Q: The site on this Planctomycetota anti-sigma factor antagonist mixes leucines, valines and an isoleucine with small polar residues and charges of both signs. How can a 70-residue minibinder cover the greasy parts without stranding the polar ones?

The target is: MSDEPELDSSDDSGFHSPQYALTEDGLLKVYSVGPTTVLGFDGQDVPSEFNAAHYRAAISDLLVANDSSIVAFDLSGVKLVPSGMLGLLVSLKQLDKLTPTVQIFNPSDDVKEVLQITKLNTLIEVHELEA

The starting binder is: QSEEELEGVYELYPNMNSKGLEVIIRYEERFLRELERKGEERYRREIRETRRIIRFLKDLLEVVKELEAQ

A: All structures and outcomes here are computed, not measured. Initially, binder helix 1 and the following loop meet target Leu86, Ile117, Thr118 and Leu120, while helix 2 runs from target Val114 past Leu80 to Val46. Each design is compared with the baseline, the best design so far.

Q: Should Glu11→Asn, Leu12→Ile and Glu34→Arg together count as a gain in binding?

A: No, they are predicted to lose binding. In helix 1, Glu11 has no steady contact and Leu12 rests against target Leu86 and Leu120; in helix 2, Glu34 pairs with target Lys79. The variant has no reliable pose, and the three effects cannot be separated.

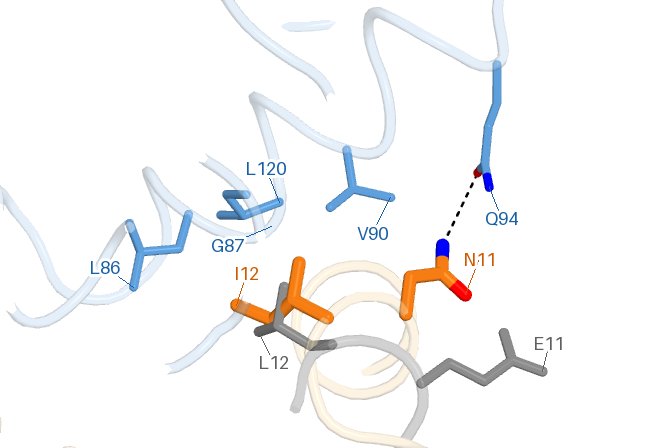
Leu12→Ile and Glu11→Asn, with old side chains gray, new ones orange, and target Leu86, Gly87, Val90, Gln94 and Leu120 blue. Each close-up shows one of several predicted models, with close polar atoms joined by dashes; the discussion ignores those that don't recur across predictions.

Q: Where does a design with Met16→Ala, Arg30→Asp and Arg42→Glu stand?

A: Behind the baseline in predicted binding, and its placement is uncertain. Loop residue Met16 covers target Ile117 and Thr118, Arg30 in helix 2 forms a salt bridge with target Asp110, and Arg42 has no steady partner. Alanine may cover less surface, and aspartate may repel Asp110.

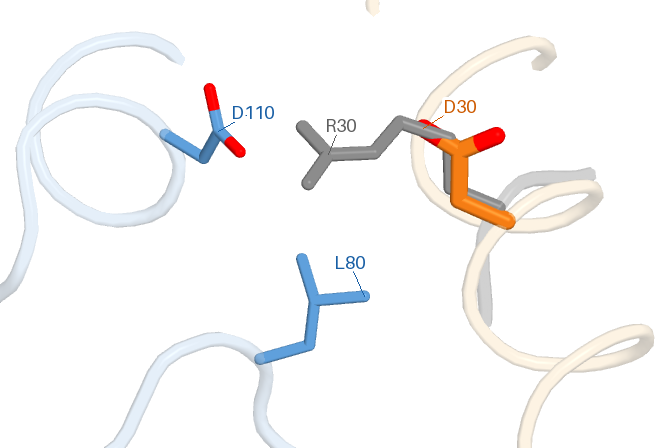
Arg30→Asp beside target Leu80 and Asp110.

Q: How does Gly8→Ile compare with the baseline?

A: Its predicted affinity falls short. Gly8, in helix 1, makes no lasting target contact, and the isoleucine variant cannot be placed confidently, so contacts do not explain the loss.

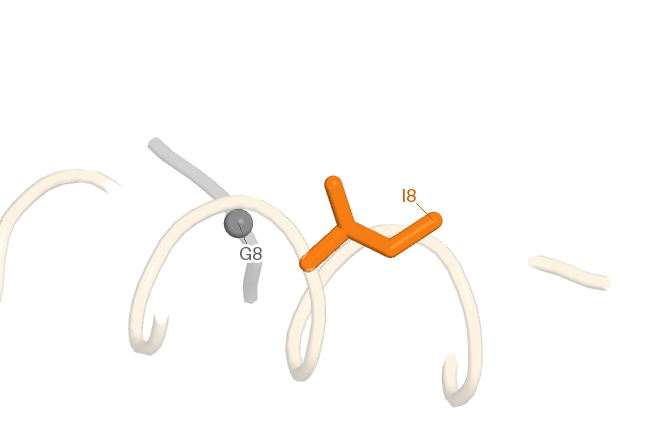
Gly8→Ile, with no target residue close enough to draw.

Q: Does Glu34→Arg alone gain or lose affinity?

A: It loses predicted affinity. Glu34 lies against target Val46 and pairs with Lys79. Reversing its charge plausibly turns attraction into repulsion in this setting, though there is no dependable pose to confirm that.

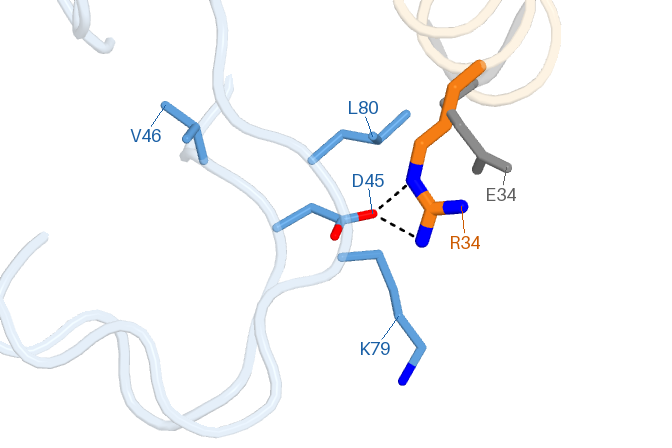
Glu34→Arg near target Asp45, Val46, Lys79 and Leu80.

Q: Would Tyr13→Phe with Met16→Phe make a stronger or weaker candidate?

A: Much weaker, by prediction. Binder Tyr13 touches target Thr118, and Met16 touches Ile117 and Thr118. Losing a hydroxyl or replacing a flexible chain with a rigid ring could spoil that fit, but the new arrangement is unresolved.

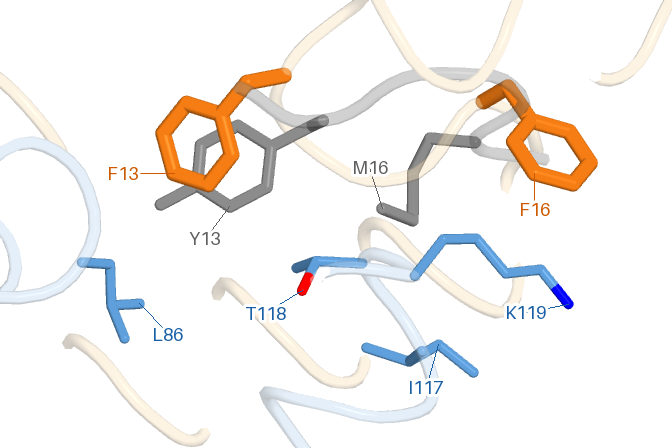
Tyr13→Phe and Met16→Phe laid onto the earlier pose, near target Leu86, Ile117, Thr118 and Lys119.

Q: Do Pro14→Thr, Glu34→Ala and Glu46→Met amount to a gain in binding?

A: Yes, a predicted gain, and all three enter the baseline. In helix 3, Glu46 only grazes target Ser48 and Glu49, whereas Met46 settles against Ser48, perhaps helped by shedding a charge near that glutamate. Ala34 gives up the bridge to target Lys79, and position 14 has no steady contact either way. Elsewhere, binder Arg37 no longer sits near the like-charged Lys79. No single mutation can take the credit.

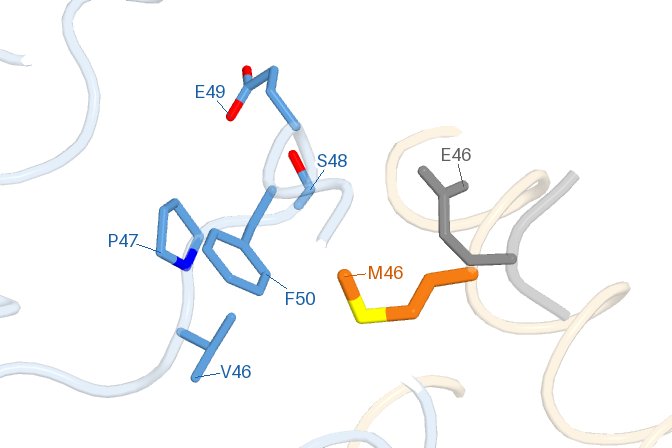
Glu46→Met beside the target loop from Val46 to Phe50.

Q: Where do Glu5→Lys and Tyr43→Trp leave the design?

A: Far behind the new baseline in predicted binding. Glu5 in helix 1 contacts target Ala53, while Lys5 merely brushes Gln94. In the binder's loop, Trp43 keeps tyrosine's contact with target Ser48 and adds Pro47, so extra contact in one place does not ensure a better design.

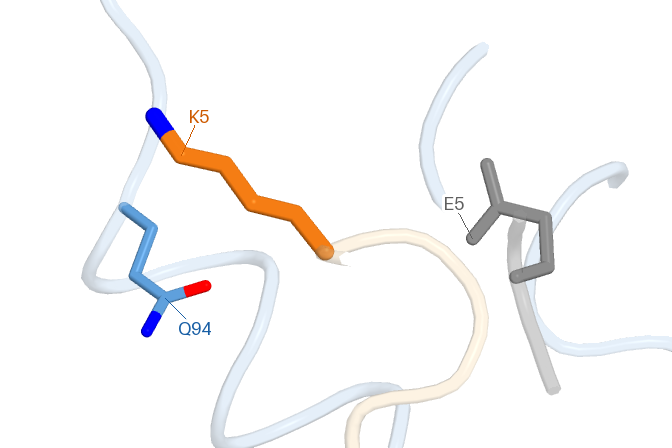
Glu5→Lys near target Gln94, with the old binder laid onto the new pose.

Q: How does Glu5→Tyr with Arg30→Phe compare?

A: It falls short in computed affinity. Tyr5 exchanges contact with target Ala53 for a hydrogen bond to the Gly84 backbone, and Phe30 meets target Ile117 instead of pairing with Asp110. The binder sits differently, possibly because that salt bridge helps orient it.

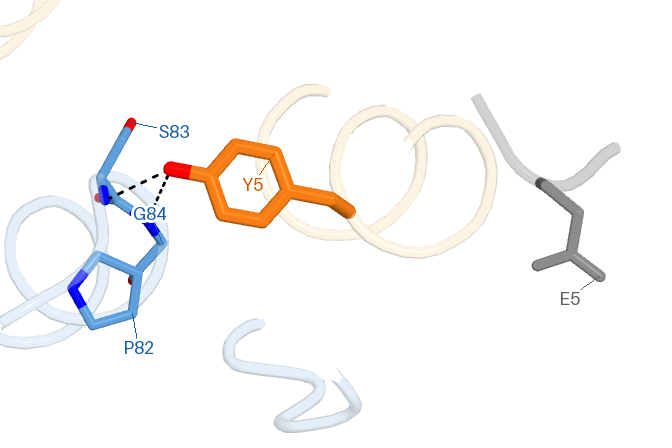
Glu5→Tyr near target Pro82, Ser83 and Gly84, with the old binder laid onto the new pose.

Q: Do Met16→Asn, Phe31→Arg and Lys38→Ala gain or lose affinity?

A: They lose a great deal of predicted affinity, leaving no trustworthy pose. In the baseline, Met16 covers target Ile117 and Thr118, Phe31 in helix 2 lies on target Leu80, Val81 and Pro82, and Lys38 pairs with target Asp45. Making two hydrophobic side chains polar while deleting a salt bridge offers several plausible causes.

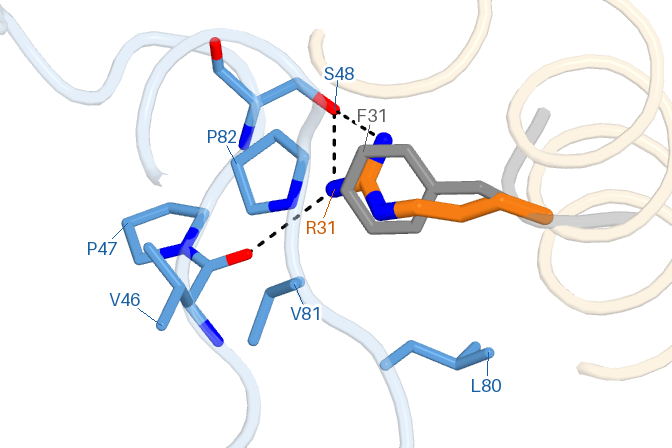
Phe31→Arg among target Val46, Pro47, Ser48, Leu80, Val81 and Pro82.

Q: Is Leu12→Gln a stronger or weaker candidate?

A: Far weaker, the prediction suggests. Leu12 nestles against target Thr118 and Leu120; with glutamine the binder shifts, and the side chain only skims target Ala53, His54 and Arg56. An amide probably pays too much to leave water for the original, largely nonpolar patch.

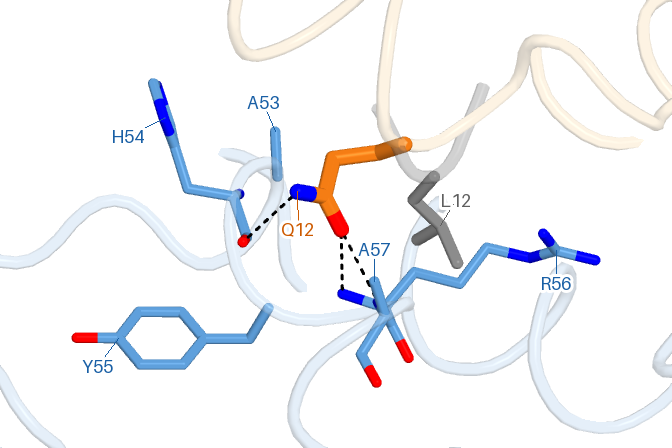
Leu12→Gln near target Ala53, His54 and Arg56, with the old binder laid onto the new pose.

Q: Should Leu12→Ile be considered a gain in binding?

A: Yes, it is predicted to gain, and it joins the baseline. Ile12 keeps target Thr118 and Leu120 and also reaches Val90. It remains hydrophobic but branches nearer the backbone, a shape that seems to fit better, even though binder Ile24 and Ile53 give up some packing.

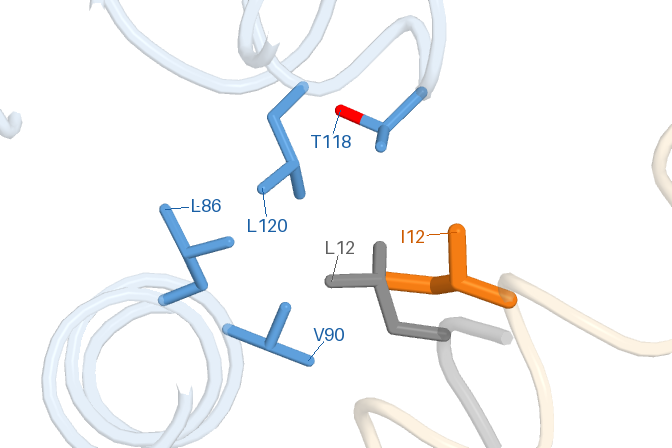
Leu12→Ile among target Leu86, Val90, Thr118 and Leu120.

Q: Where does Ile24→Trp stand?

A: Far behind in modelled binding. Ile24 in helix 2 sits on target Val114 and Ile117. Trp24 retains Val114 but trades Ile117 for Leu86 and Thr118, and hydrogen bonds appear elsewhere. Those contacts do not explain the drop; the ring may simply be too bulky.

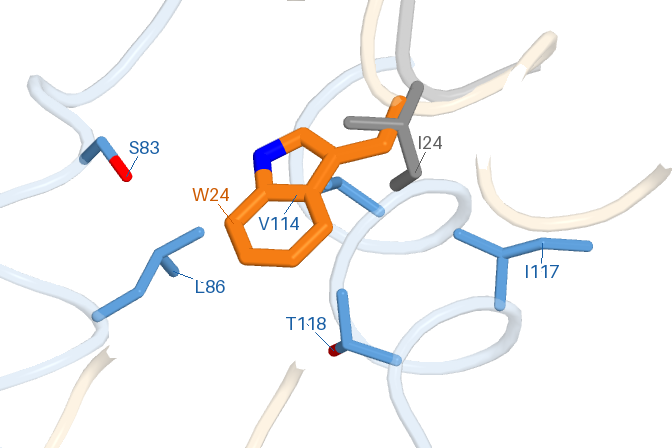
Ile24→Trp among target Ser83, Leu86, Val114, Ile117 and Thr118.

Q: How do Leu6→Gln, Glu28→Asn and Ile53→Val compare with the baseline?

A: They fall far short in predicted affinity. Glu28 in helix 2 hydrogen-bonds to target Ser83, which the shorter Asn28 hardly reaches. In helix 3, Val53 meets that serine more fully than Ile53 does, and position 6 has no steady contact either way. The lost hydrogen bond is a suspect, but it is not isolated.

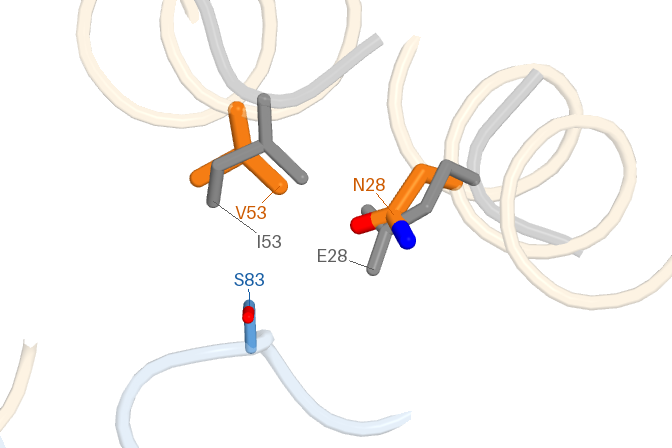
Glu28→Asn and Ile53→Val around target Ser83.

Q: Does Glu28→Arg with Phe31→His gain or lose affinity?

A: It is predicted to lose heavily, with no convincing pose. Arginine replaces the hydrogen-bond acceptor for target Ser83 with a long positive side chain, and histidine offers target Leu80, Val81 and Pro82 a smaller, more polar ring. Either could be responsible.

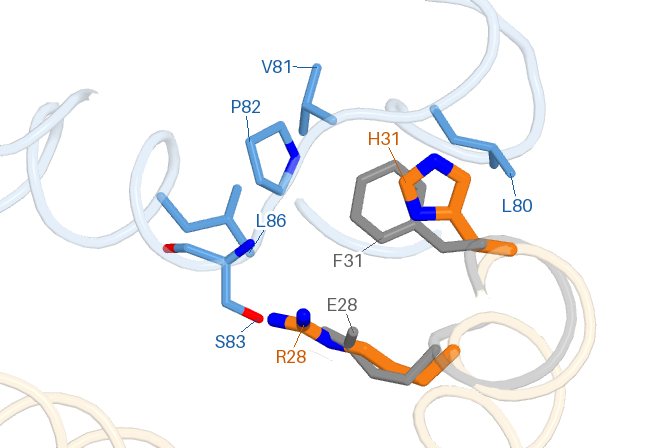
Phe31→His and Glu28→Arg laid onto the earlier pose, near target Leu80, Val81, Pro82 and Ser83.

Q: Would Arg30→Gln with Arg42→Ile be stronger or weaker?

A: Much weaker, as modelled, and its position on the target is unclear. Loop residue Arg42 only brushes target Ser48, while Arg30 pairs with target Asp110. Neutral glutamine cannot form that salt bridge, which seems the likelier cause.

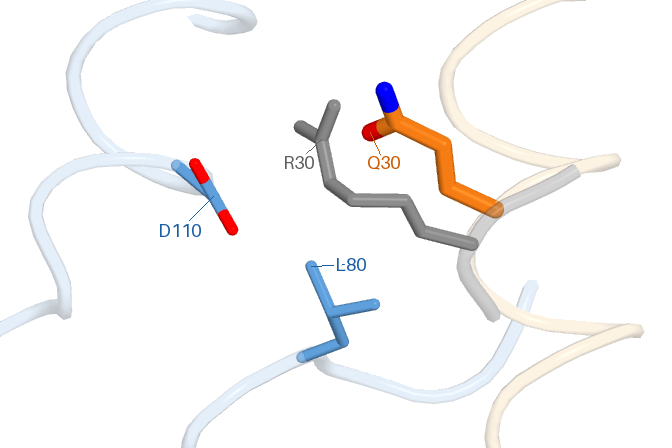
Arg30→Gln beside target Leu80 and Asp110.

Q: Is Gly8→Ile with Ala34→Arg a gain in binding?

A: Yes, predicted binding improves, and both are carried forward. Neither old residue has a steady contact. Ile8 now covers target Gly87, Val90 and Ser91, while Arg34 bridges to target Asp45 and lies along Lys79. Each of these side chains fares worse alone in the starting binder, so their value apparently depends on each other or on the intervening mutations.

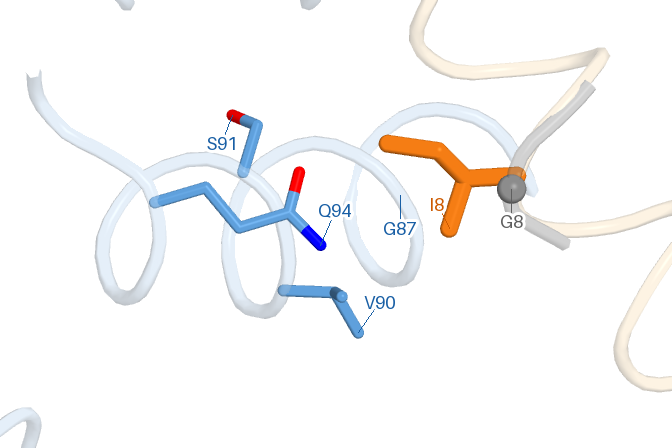
Gly8→Ile beside target Gly87, Val90, Ser91 and Gln94.

Q: Where does a design with Asn15→Tyr, Glu28→Asp and Lys38→Glu stand?

A: Far behind in predicted binding. Unlike Asn15, Tyr15 in helix 1 engages target Val90, Gln94 and Leu123, and Asp28 keeps the hydrogen bond to target Ser83. Glu38, however, loses the bridge to target Asp45, and the binder shifts, taking Ile8 off Val90. The charge reversal may outweigh the new packing.

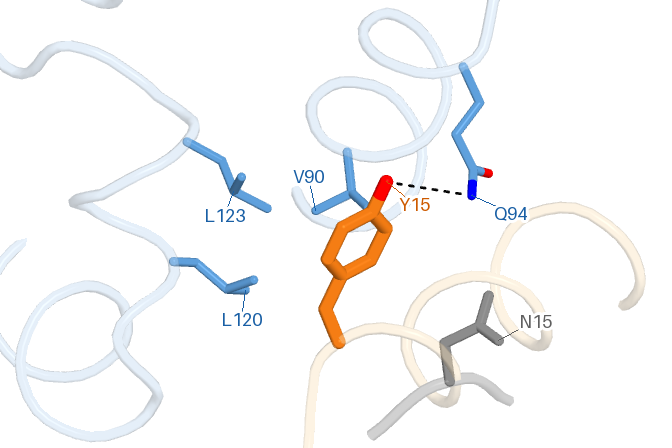
Asn15→Tyr near target Val90, Gln94, Leu120 and Leu123, with the old binder laid onto the new pose.

Q: Which design is best overall?

A: The one carrying Gly8→Ile, Leu12→Ile, Pro14→Thr, Glu34→Arg and Glu46→Met. It is predicted to bind far better than the start, with a confidently modelled interface.

Its sequence is: QSEEELEIVYEIYTNMNSKGLEVIIRYEERFLRRLERKGEERYRRMIRETRRIIRFLKDLLEVVKELEAQ

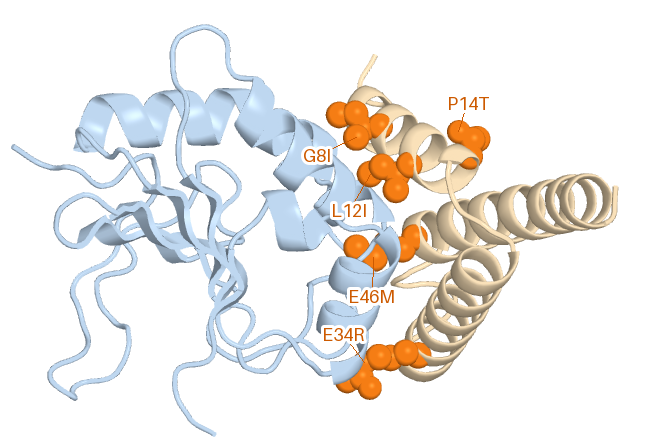
The final complex, with the target pale blue, the binder pale orange and side chains that differ from the start as orange spheres.

Q: What does this target want from a binder?

A: The predictions favor a closely fitted hydrophobic center. Binder Ile8 covers target Gly87 and Val90, Ile12 meets Thr118 and Leu120, and Met16 and Ile24 share Ile117. The binder's aromatic Tyr27 and Phe31 lie around target Leu80, with Tyr27, which is never varied, also hydrogen-bonding to the Val81 backbone. Binder Met46 adds contact with target Ser48 and Phe50.

Around that center, they favor matched polar groups: binder Tyr13 and Glu28 for target Ser83, Arg30 for target Asp110, and Arg34 and Lys38 for target Asp45.

They argue most directly against a polar amide at binder position 12 and a bulky tryptophan at 24. Combined mutations also caution against replacing Met16 or Glu28, making position 31 polar, or removing the positive charge at 30 or 38. Added contacts alone are a poor guide, and a side chain disfavored in one background may be favored in another.